The starting design is a nanobody (VHH) modelled against a DUF7344 domain-containing protein from Halorussus. Each chain is numbered sequentially, without an antibody numbering scheme.

Target sequence: MTEGTPAEENSAEVSVTFDLLANARRRGVLYAVKRDGAATVEELAERIAAWQAGAGAQQGEGDASPSPADVRTSLLHVHLPKLADAKVVDYDAHDGTVELAEAHDLDPYLRAAGESESPPSHLTRRTEPAD

Starting nanobody: QVQLVESGGGLVQAGGSLRLSCAASGRTPSVFVFGWFRQAPGKEREFVAAIRRRKGITYYADSVKGRFTISRDNAKNTVYLQMNSLKPEDTAVYYCAAKRYLRDDYDDPDEYDYWGQGTQVTVSS

Co-folded model of the target and the binder:
């Protein structure tokens, strides 16, 4: 018998980390909650949609940018469950809130990604949801 | 867009007890910390207690620890401050406040985004 060695466990954890960070919307969630400790799903959807719209406008693409509603749907059904399952966030579906989980340290990897893609201020800035 | 309304203030003799309430309305899921502050005449507003809305973790100023208890009822969007063993130096206007950010600055009034109008607590000797 052997359970995984420390080196094998570290390699598997690295692979999980890169899988979590492979998606821009998941990185957007993590940028926002790392700054503020928490956010609502509505705030995340608006901030991430604005970020992705800015990237599309810079590329000169037409109306390919996602709406906040599109982002919200993907957060609810795909990204927040995945982040919560990995214990990097605490997601409360009834309350519609996301908090940074204390036990999982993605900081070195997330910092490196943030340095490379320089998330804009509208992603990291809280705003009131529009009605 | 969160509104806070305090109630429960009044006159009480030293050694007595009083329970303050703070009813929150509006976009209440967007706030993550509730706090109580107080301001006596001629003094700066001071931290009393705070509670994290979701997890219920509490914080207290040293001057009230063991005598005051902060709690919340998330179903009613209401925060309470139970004040026991009251002293004349507890006399102040008590303010409920709410914070949009979940950071360690729970005792800094400048970090709170929403404030109630305050309720007077007077402790006579």
């Amino acid at each position: 018998m052997t359970e995984g060695t420390p080196a094998e466990e570290n390699s598997a954890e690295v692979s999980v980390t890169f899988d979590l960070l492979a998606n821009a919307r998941r990185r957007g969630v993590l940028y926002a909650v790392k700054r503020d400790g928490a956010a609502t799903v509505e705030e995340l959807a608006e901030r991430i949609a604005a970020w992705q719209a800015g990237a599309g406008a810079q590329q000169g693409e037409g109306d390919a940018s996602p709406s906040p509603a599109d982002v919200r749907t993907s957060l609810l059904h795909v990204h927040l469950p995945k982040l919560a399952d990995a214990k990097v966030v605490d997601y409360d579906a009834h309350d519609g809130t996301v908090e940074l989980a204390e036990a999982h340290d993605l900081d070195p990897y997330l910092r490196a990604a943030g340095e490379s893609e320089s998330p804009p201020s509208h992603l990291t800035r809280r705003t009131e949801p529009a009605d | 867009q969160v509104q806070l309304v305090e109630s429960g203030g009044g006159l009480v003799q030293a050694g007595g007890s009083l329970r303050l309430s703070c009813a929150a309305s509006g976009r209440t899921p967007s706030v993550f910390v509730f706090g109580w502050f107080r301001q006596a005449p001629g003094k700066e507003r001071e931290f009393v207690a705070a509670i994290r809305r979701r997890k219920g973790i509490t914080y207290y100023a040293d001057s009230v620890k063991g005598r005051f208890t902060i709690s919340r009822d998330n179903a009613k969007n209401t925060v309470y401050l139970q004040m026991n063993s009251l002293k004349p130096e507890d006399t102040a206007v008590y303010y409920c406040a709410a914070k949009r950010y979940l950071r360690d600055d729970y005792d800094d009034p400048d970090e709170y985004d929403y404030w109630g109008q305050g309720t007077q607590v007077t402790v006579s000797s």

All structures and binding outcomes here are computed, with a structure prediction model scoring each variant's interface, and nothing is measured.

The binder meets a largely acidic surface. In its CDR2, Arg52, Arg53, Arg54 and Lys55 form salt bridges with the target's Glu99, Asp95, Asp92 and Asp90. In CDR1, Phe32 rests on the target's strand residues Ala38, Ala39 and Thr97, while Arg27 and Ser30 reach its C-terminal tail. In CDR3, Arg100 pairs with the target's Glu43, and Tyr101, Leu102 and Arg103 gather around its loop at Asp36. Each candidate makes changes to the current lead, initially this design, and is compared with it.

What happens with arginine in place of Lys55 and valine in place of Arg100?

Result: Predicted binding is reduced, and the model cannot place the binder reliably. In the lead, Lys55 pairs with the target's Asp90, while Arg100 pairs with Glu43 and hydrogen-bonds to the tail. Arginine preserves the charge at 55, but valine has neither charge nor reach, making position 100 the likelier cause.

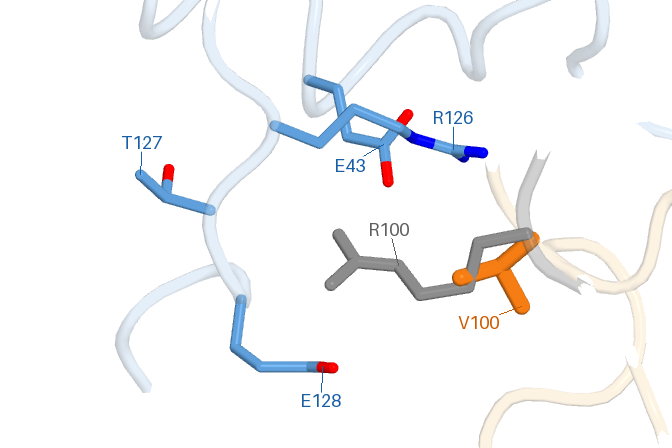
Valine in place of Arg100, overlaid on the lead's pose near target Glu43 and Arg126, with the old side chain gray, the new one orange and target residues blue. Each close-up shows one of several predicted models, with close polar atoms joined by dashes; only those that persist from model to model count as bonds in the text.

How does the binder fare with proline in place of Phe32 and methionine in place of Leu102?

Result: The pair is predicted to be harmful, leaving no dependable pose. Phe32 covers the target's Ala38, Ala39 and Thr97, and Leu102 lies against Gly37, Ala38 and Glu99. Such small residues leave room for bulky hydrophobic partners, and proline and flexible methionine may fill it less well.

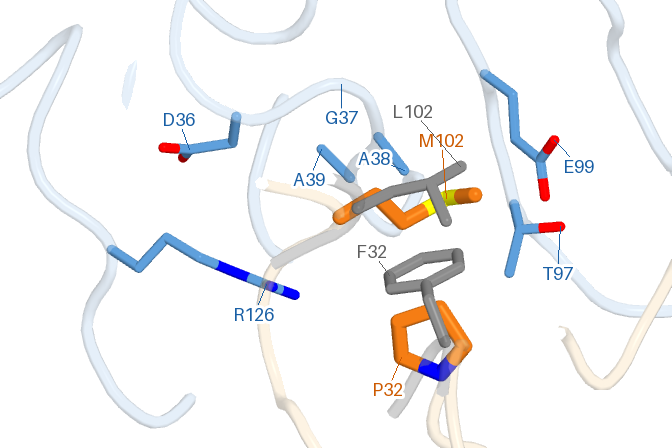
Proline at 32 and methionine at 102, overlaid on the lead's pose near target Gly37, Ala38 and Thr97.

What about tyrosine in place of Asp104 and alanine in place of Asp113?

Result: This candidate is inferior by the score, and its placement is uncertain. Neither CDR3 aspartate has a stable contact with the target, so the contacts do not explain the loss.

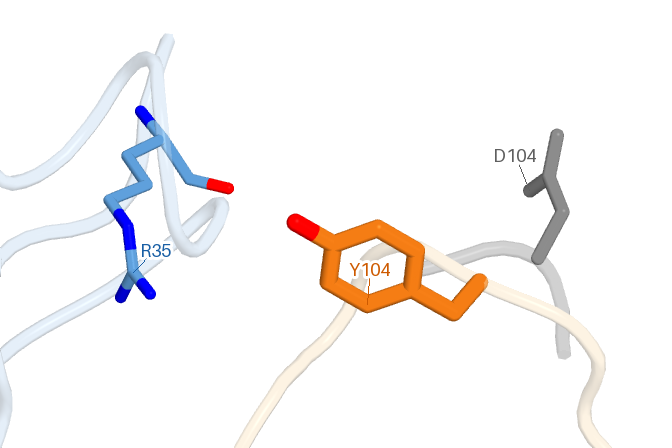
Tyrosine at 104, overlaid on the lead's pose near target Arg35.

What follows from lysine in place of Arg52 and phenylalanine in place of Tyr101?

Result: These conservative changes are predicted to be deleterious, with no reliable docking. Arg52 forms a salt bridge with the target's Glu99, and Tyr101 leans on Asp36 and Arg126. Lysine's shorter reach or the missing hydroxyl could be responsible.

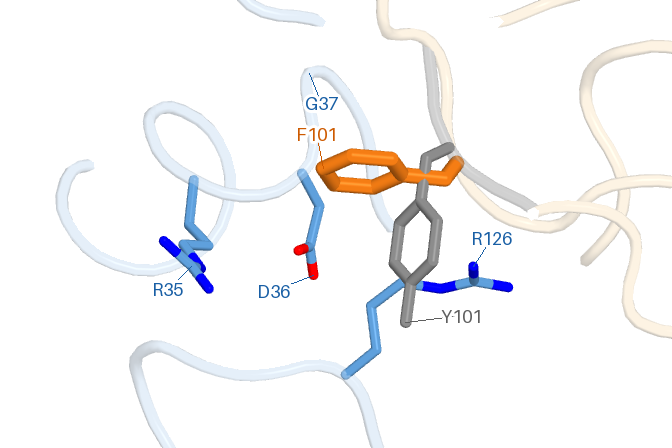
Phenylalanine at 101, with target Asp36 and Arg126.

How do methionine in place of Phe32 and alanine in place of Leu102 perform?

Result: Predicted binding is reduced, and no convincing pose emerges. Both original side chains touch the target's Ala38. Giving up the flat ring and most of the leucine probably leaves that patch poorly covered.

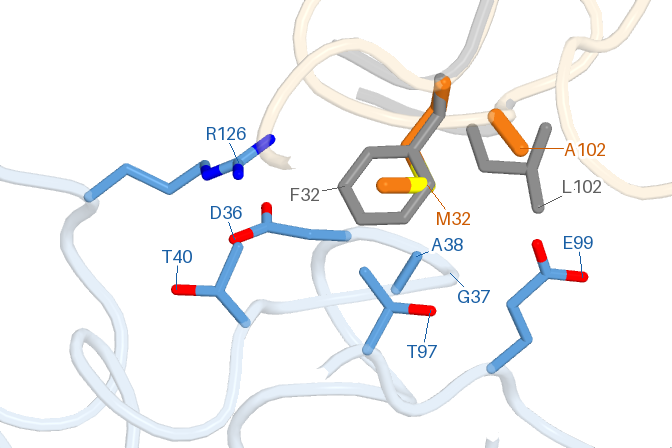
Methionine at 32 and alanine at 102, overlaid on the lead's pose near target Gly37, Ala38 and Thr97.

What is the effect of threonine in place of Pro29 and glycine in place of Leu102?

Result: The combination is predicted to be damaging, and the binder's position is unresolved. Pro29 only grazes the target's Thr40, Asp95 and Thr97, whereas Leu102 adds a backbone hydrogen bond with Asp36 to its packing. Glycine removes the packing side chain and may loosen that backbone.

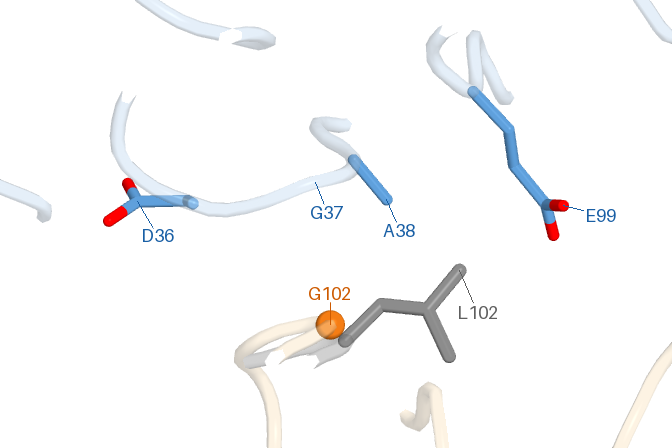
Glycine at 102, overlaid on the lead's pose near target Asp36, Gly37 and Ala38.

What happens with glutamine in place of Ser30 and glutamate in place of Arg100?

Result: The candidate is inferior by the score and lacks a trustworthy pose. Ser30 and Arg100 both make backbone hydrogen bonds with the target's Arg126. Glutamate would also put a negative charge beside the target's Glu43, plausibly turning attraction into repulsion.

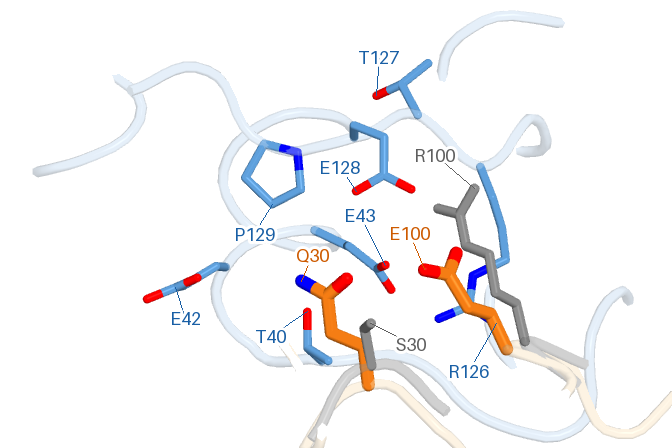
Glutamine at 30 and glutamate at 100, overlaid on the lead's pose near target Glu43 and Arg126.

What about lysine in place of Arg54 and alanine in place of Asp113?

Result: Predicted binding is greatly improved, and this becomes the current lead. Like the arginine, Lys54 lies against the target's Asp92 and Glu99, but its salt bridges go to Asp92 and Asp95 instead of Asp92 and Glu99. That may share the acidic partners better, since the binder's Arg52 already serves Glu99.

Ala113 brushes the target's Pro129, and losing an acid may suit the acidic tail. Elsewhere, the binder's Arg103 gains a backbone hydrogen bond with Asp36, and its Asp104 pairs with Arg126. Neither change can take sole credit, although Ala113 brings no gain when combined with Tyr104.

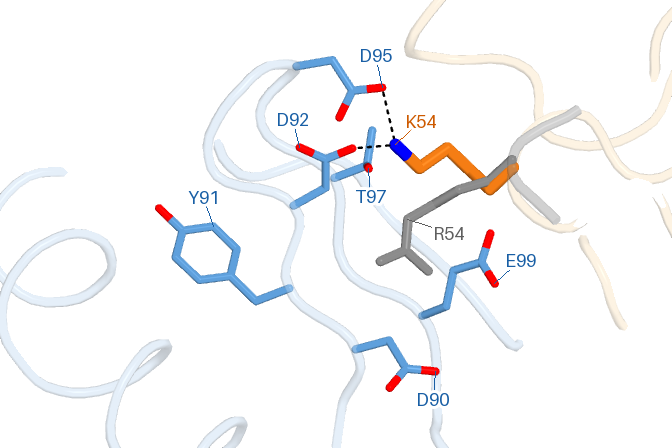
Lysine at 54, with target Asp92, Asp95 and Glu99.

How does the binder fare with methionine in place of Phe32 and arginine in place of Leu102?

Result: Predicted binding is sharply reduced, with no credible pose. In the current lead, Phe32 and Leu102 both pack against the target's Ala38 and Glu99. Although acids lie nearby, this spot seems to want close hydrophobic packing more than another positive charge.

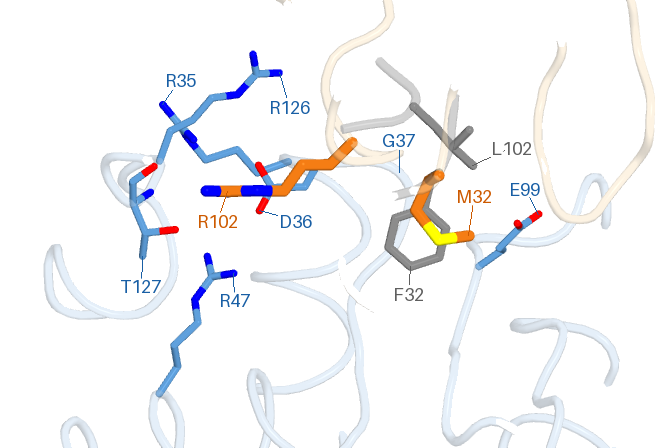
Methionine at 32 and arginine at 102, overlaid on the lead's pose near target Asp36, Gly37 and Glu99.

What follows from asparagine in place of Arg100 and glutamine in place of Asp104?

Result: The changes are predicted to be harmful. Arg100 pairs with the target's Glu43 and hydrogen-bonds to Thr127 and Glu128, whereas the short, neutral asparagine merely skims Glu128 and Pro129. Gln104 gives up the salt bridge to the target's Arg126. The binder's Arg103 now leans on Arg126, apparently without making up the loss.

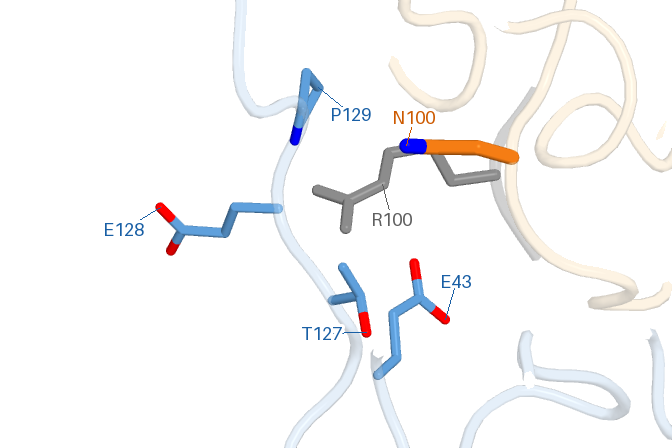
Asparagine at 100, with target Glu43, Glu128 and Pro129.

How do aspartate in place of Arg100 and phenylalanine in place of Tyr101 perform?

Result: This pair is predicted to be deleterious. Asp100 finds a salt bridge with the target's Arg126 but forfeits arginine's links to Glu43, Thr127 and Glu128. Phe101 still rests on Asp36 and Arg126, without tyrosine's hydrogen bond to the Thr127 backbone. The new charge pair seems a poor trade.

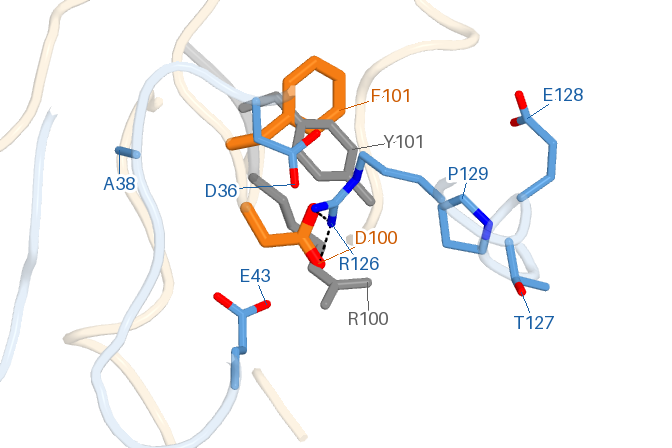
Aspartate at 100 and phenylalanine at 101, with target Asp36, Glu43 and Arg126.

What is the effect of arginine in place of Lys54 and alanine in place of Leu102?

Result: The candidate is far inferior by the score, and its docking is unreliable. It restores the arginine where lysine bridges the target's Asp92 and Asp95, and trims the leucine that covers Gly37 and Ala38. Either could account for the drop.

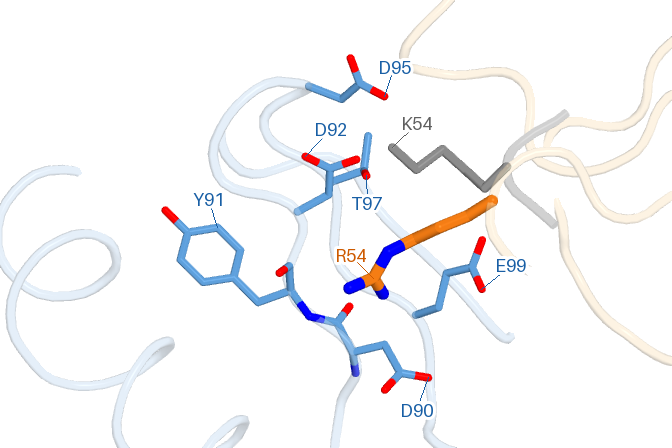
Arginine at 54, with target Asp92, Asp95 and Glu99.

What happens with leucine in place of Pro29 and leucine in place of Arg103?

Result: These changes are predicted to be severely damaging, and the model settles on no pose. Pro29 has only glancing contacts, but Arg103 lies along the target's Arg35, Asp36 and Gly37 and hydrogen-bonds to the backbone of Lys34 and Asp36. Leucine's side chain offers no hydrogen bonds to this polar stretch, and losing proline may also reshape CDR1.

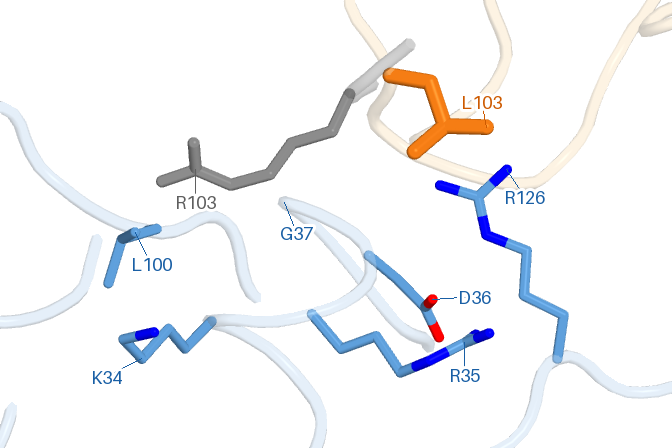
Leucine at 103, overlaid on the lead's pose near target Lys34, Arg35 and Asp36.

What about lysine in place of Arg27 and lysine in place of Tyr101?

Result: Predicted binding is improved, and this candidate becomes the current lead. Position 27 has no lasting target contact before or after. Lys101 stays against the target's Asp36 but drops tyrosine's contacts with Arg126 and Thr127. The binder also loses backbone hydrogen bonds from Arg100 to Thr127 and from Arg103 to Asp36, along with Asp104's salt bridge. A positive charge near Asp36 may help, but the contacts do not readily explain the gain.

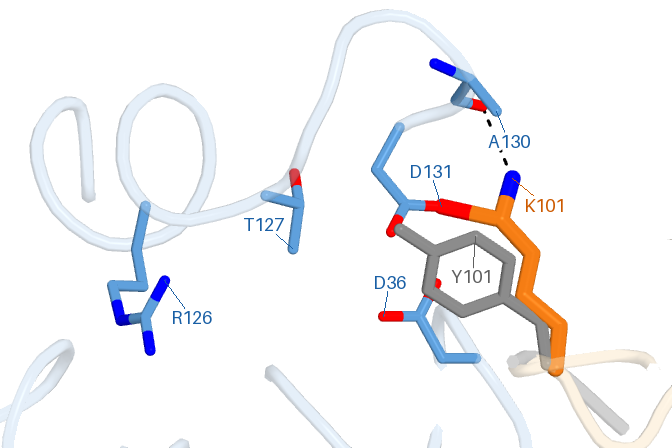
Lysine at 101, with target Asp36, Arg126 and Thr127.

How does the binder fare with proline in place of Phe32 and isoleucine in place of Arg103?

Result: The pair is predicted to be strongly deleterious, leaving the pose in doubt. Arg103 only lightly touches the target's Arg35 and Asp36 in this lead, while Phe32 spans Ala38, Ala39, Thr97 and Glu99. Losing the ring is the more obvious explanation, though isoleucine may contribute.

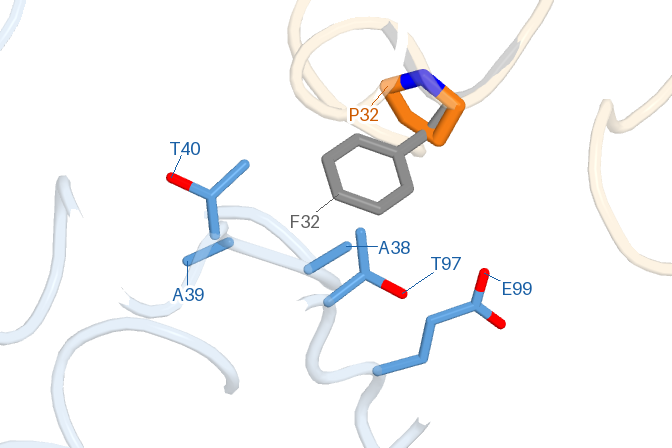
Proline at 32, overlaid on the lead's pose near target Ala38, Ala39 and Thr97.

What follows from arginine in place of Lys99 and glycine in place of Asp104?

Result: The changes are predicted to be beneficial, giving a new lead. Neither binder position holds a steady target contact before or after. However, neighboring Arg103 regains its hydrogen bonds to the backbone of the target's Lys34 and Asp36 and settles against Gly37. The effect is probably indirect, perhaps through a more adaptable or less acidic CDR3.

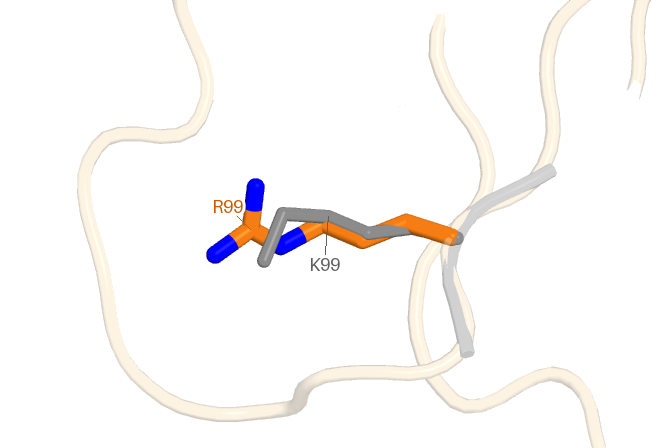
Arginine at 99, with no target residue close enough to be drawn.

This last lead is the best design overall, carrying Lys27, Lys54, Arg99, Lys101, Gly104 and Ala113. Its predicted binding is greatly improved over the start, although the modelled interface is only moderately confident.

Final nanobody: QVQLVESGGGLVQAGGSLRLSCAASGKTPSVFVFGWFRQAPGKEREFVAAIRRKKGITYYADSVKGRFTISRDNAKNTVYLQMNSLKPEDTAVYYCAARRKLRGDYDDPDEYAYWGQGTQVTVSS

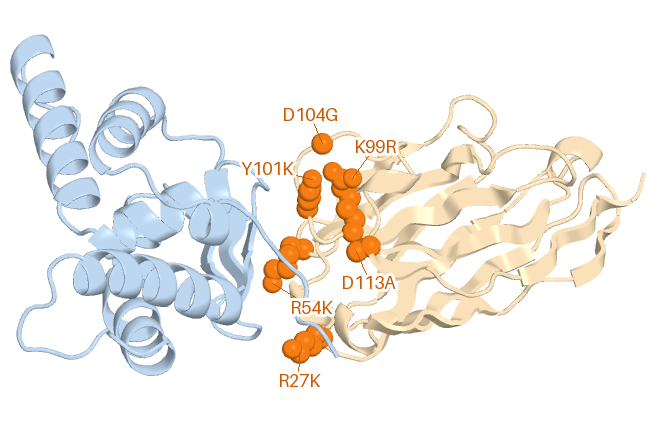
The final complex, with the target pale blue, the binder pale orange and side chains that differ from the start as orange spheres.

Against this target, the predictions favor positive side chains around a hydrophobic center. The binder's Arg52, Arg53, Lys54 and Lys55 meet the target's acidic patch of Asp90, Asp92, Asp95 and Glu99, with lysine at 54 in every improved design. Phe32 and Leu102 supply an aromatic ring and a branched hydrophobic side chain over the target's Ala38 and its neighbors. Long, basic side chains suit the rest of the CDR3 contact: Arg100 ends up paired with the target's Glu128, Lys101 lies on Asp36, and Arg103 binds the nearby backbone.

The predictions argue against replacing Phe32 or Leu102, putting short or acidic residues at 100, or making 103 hydrophobic. The aspartates at 104 and 113 appear dispensable, with small replacements preferred. Because the changes come in pairs, each preference for a single position remains an inference.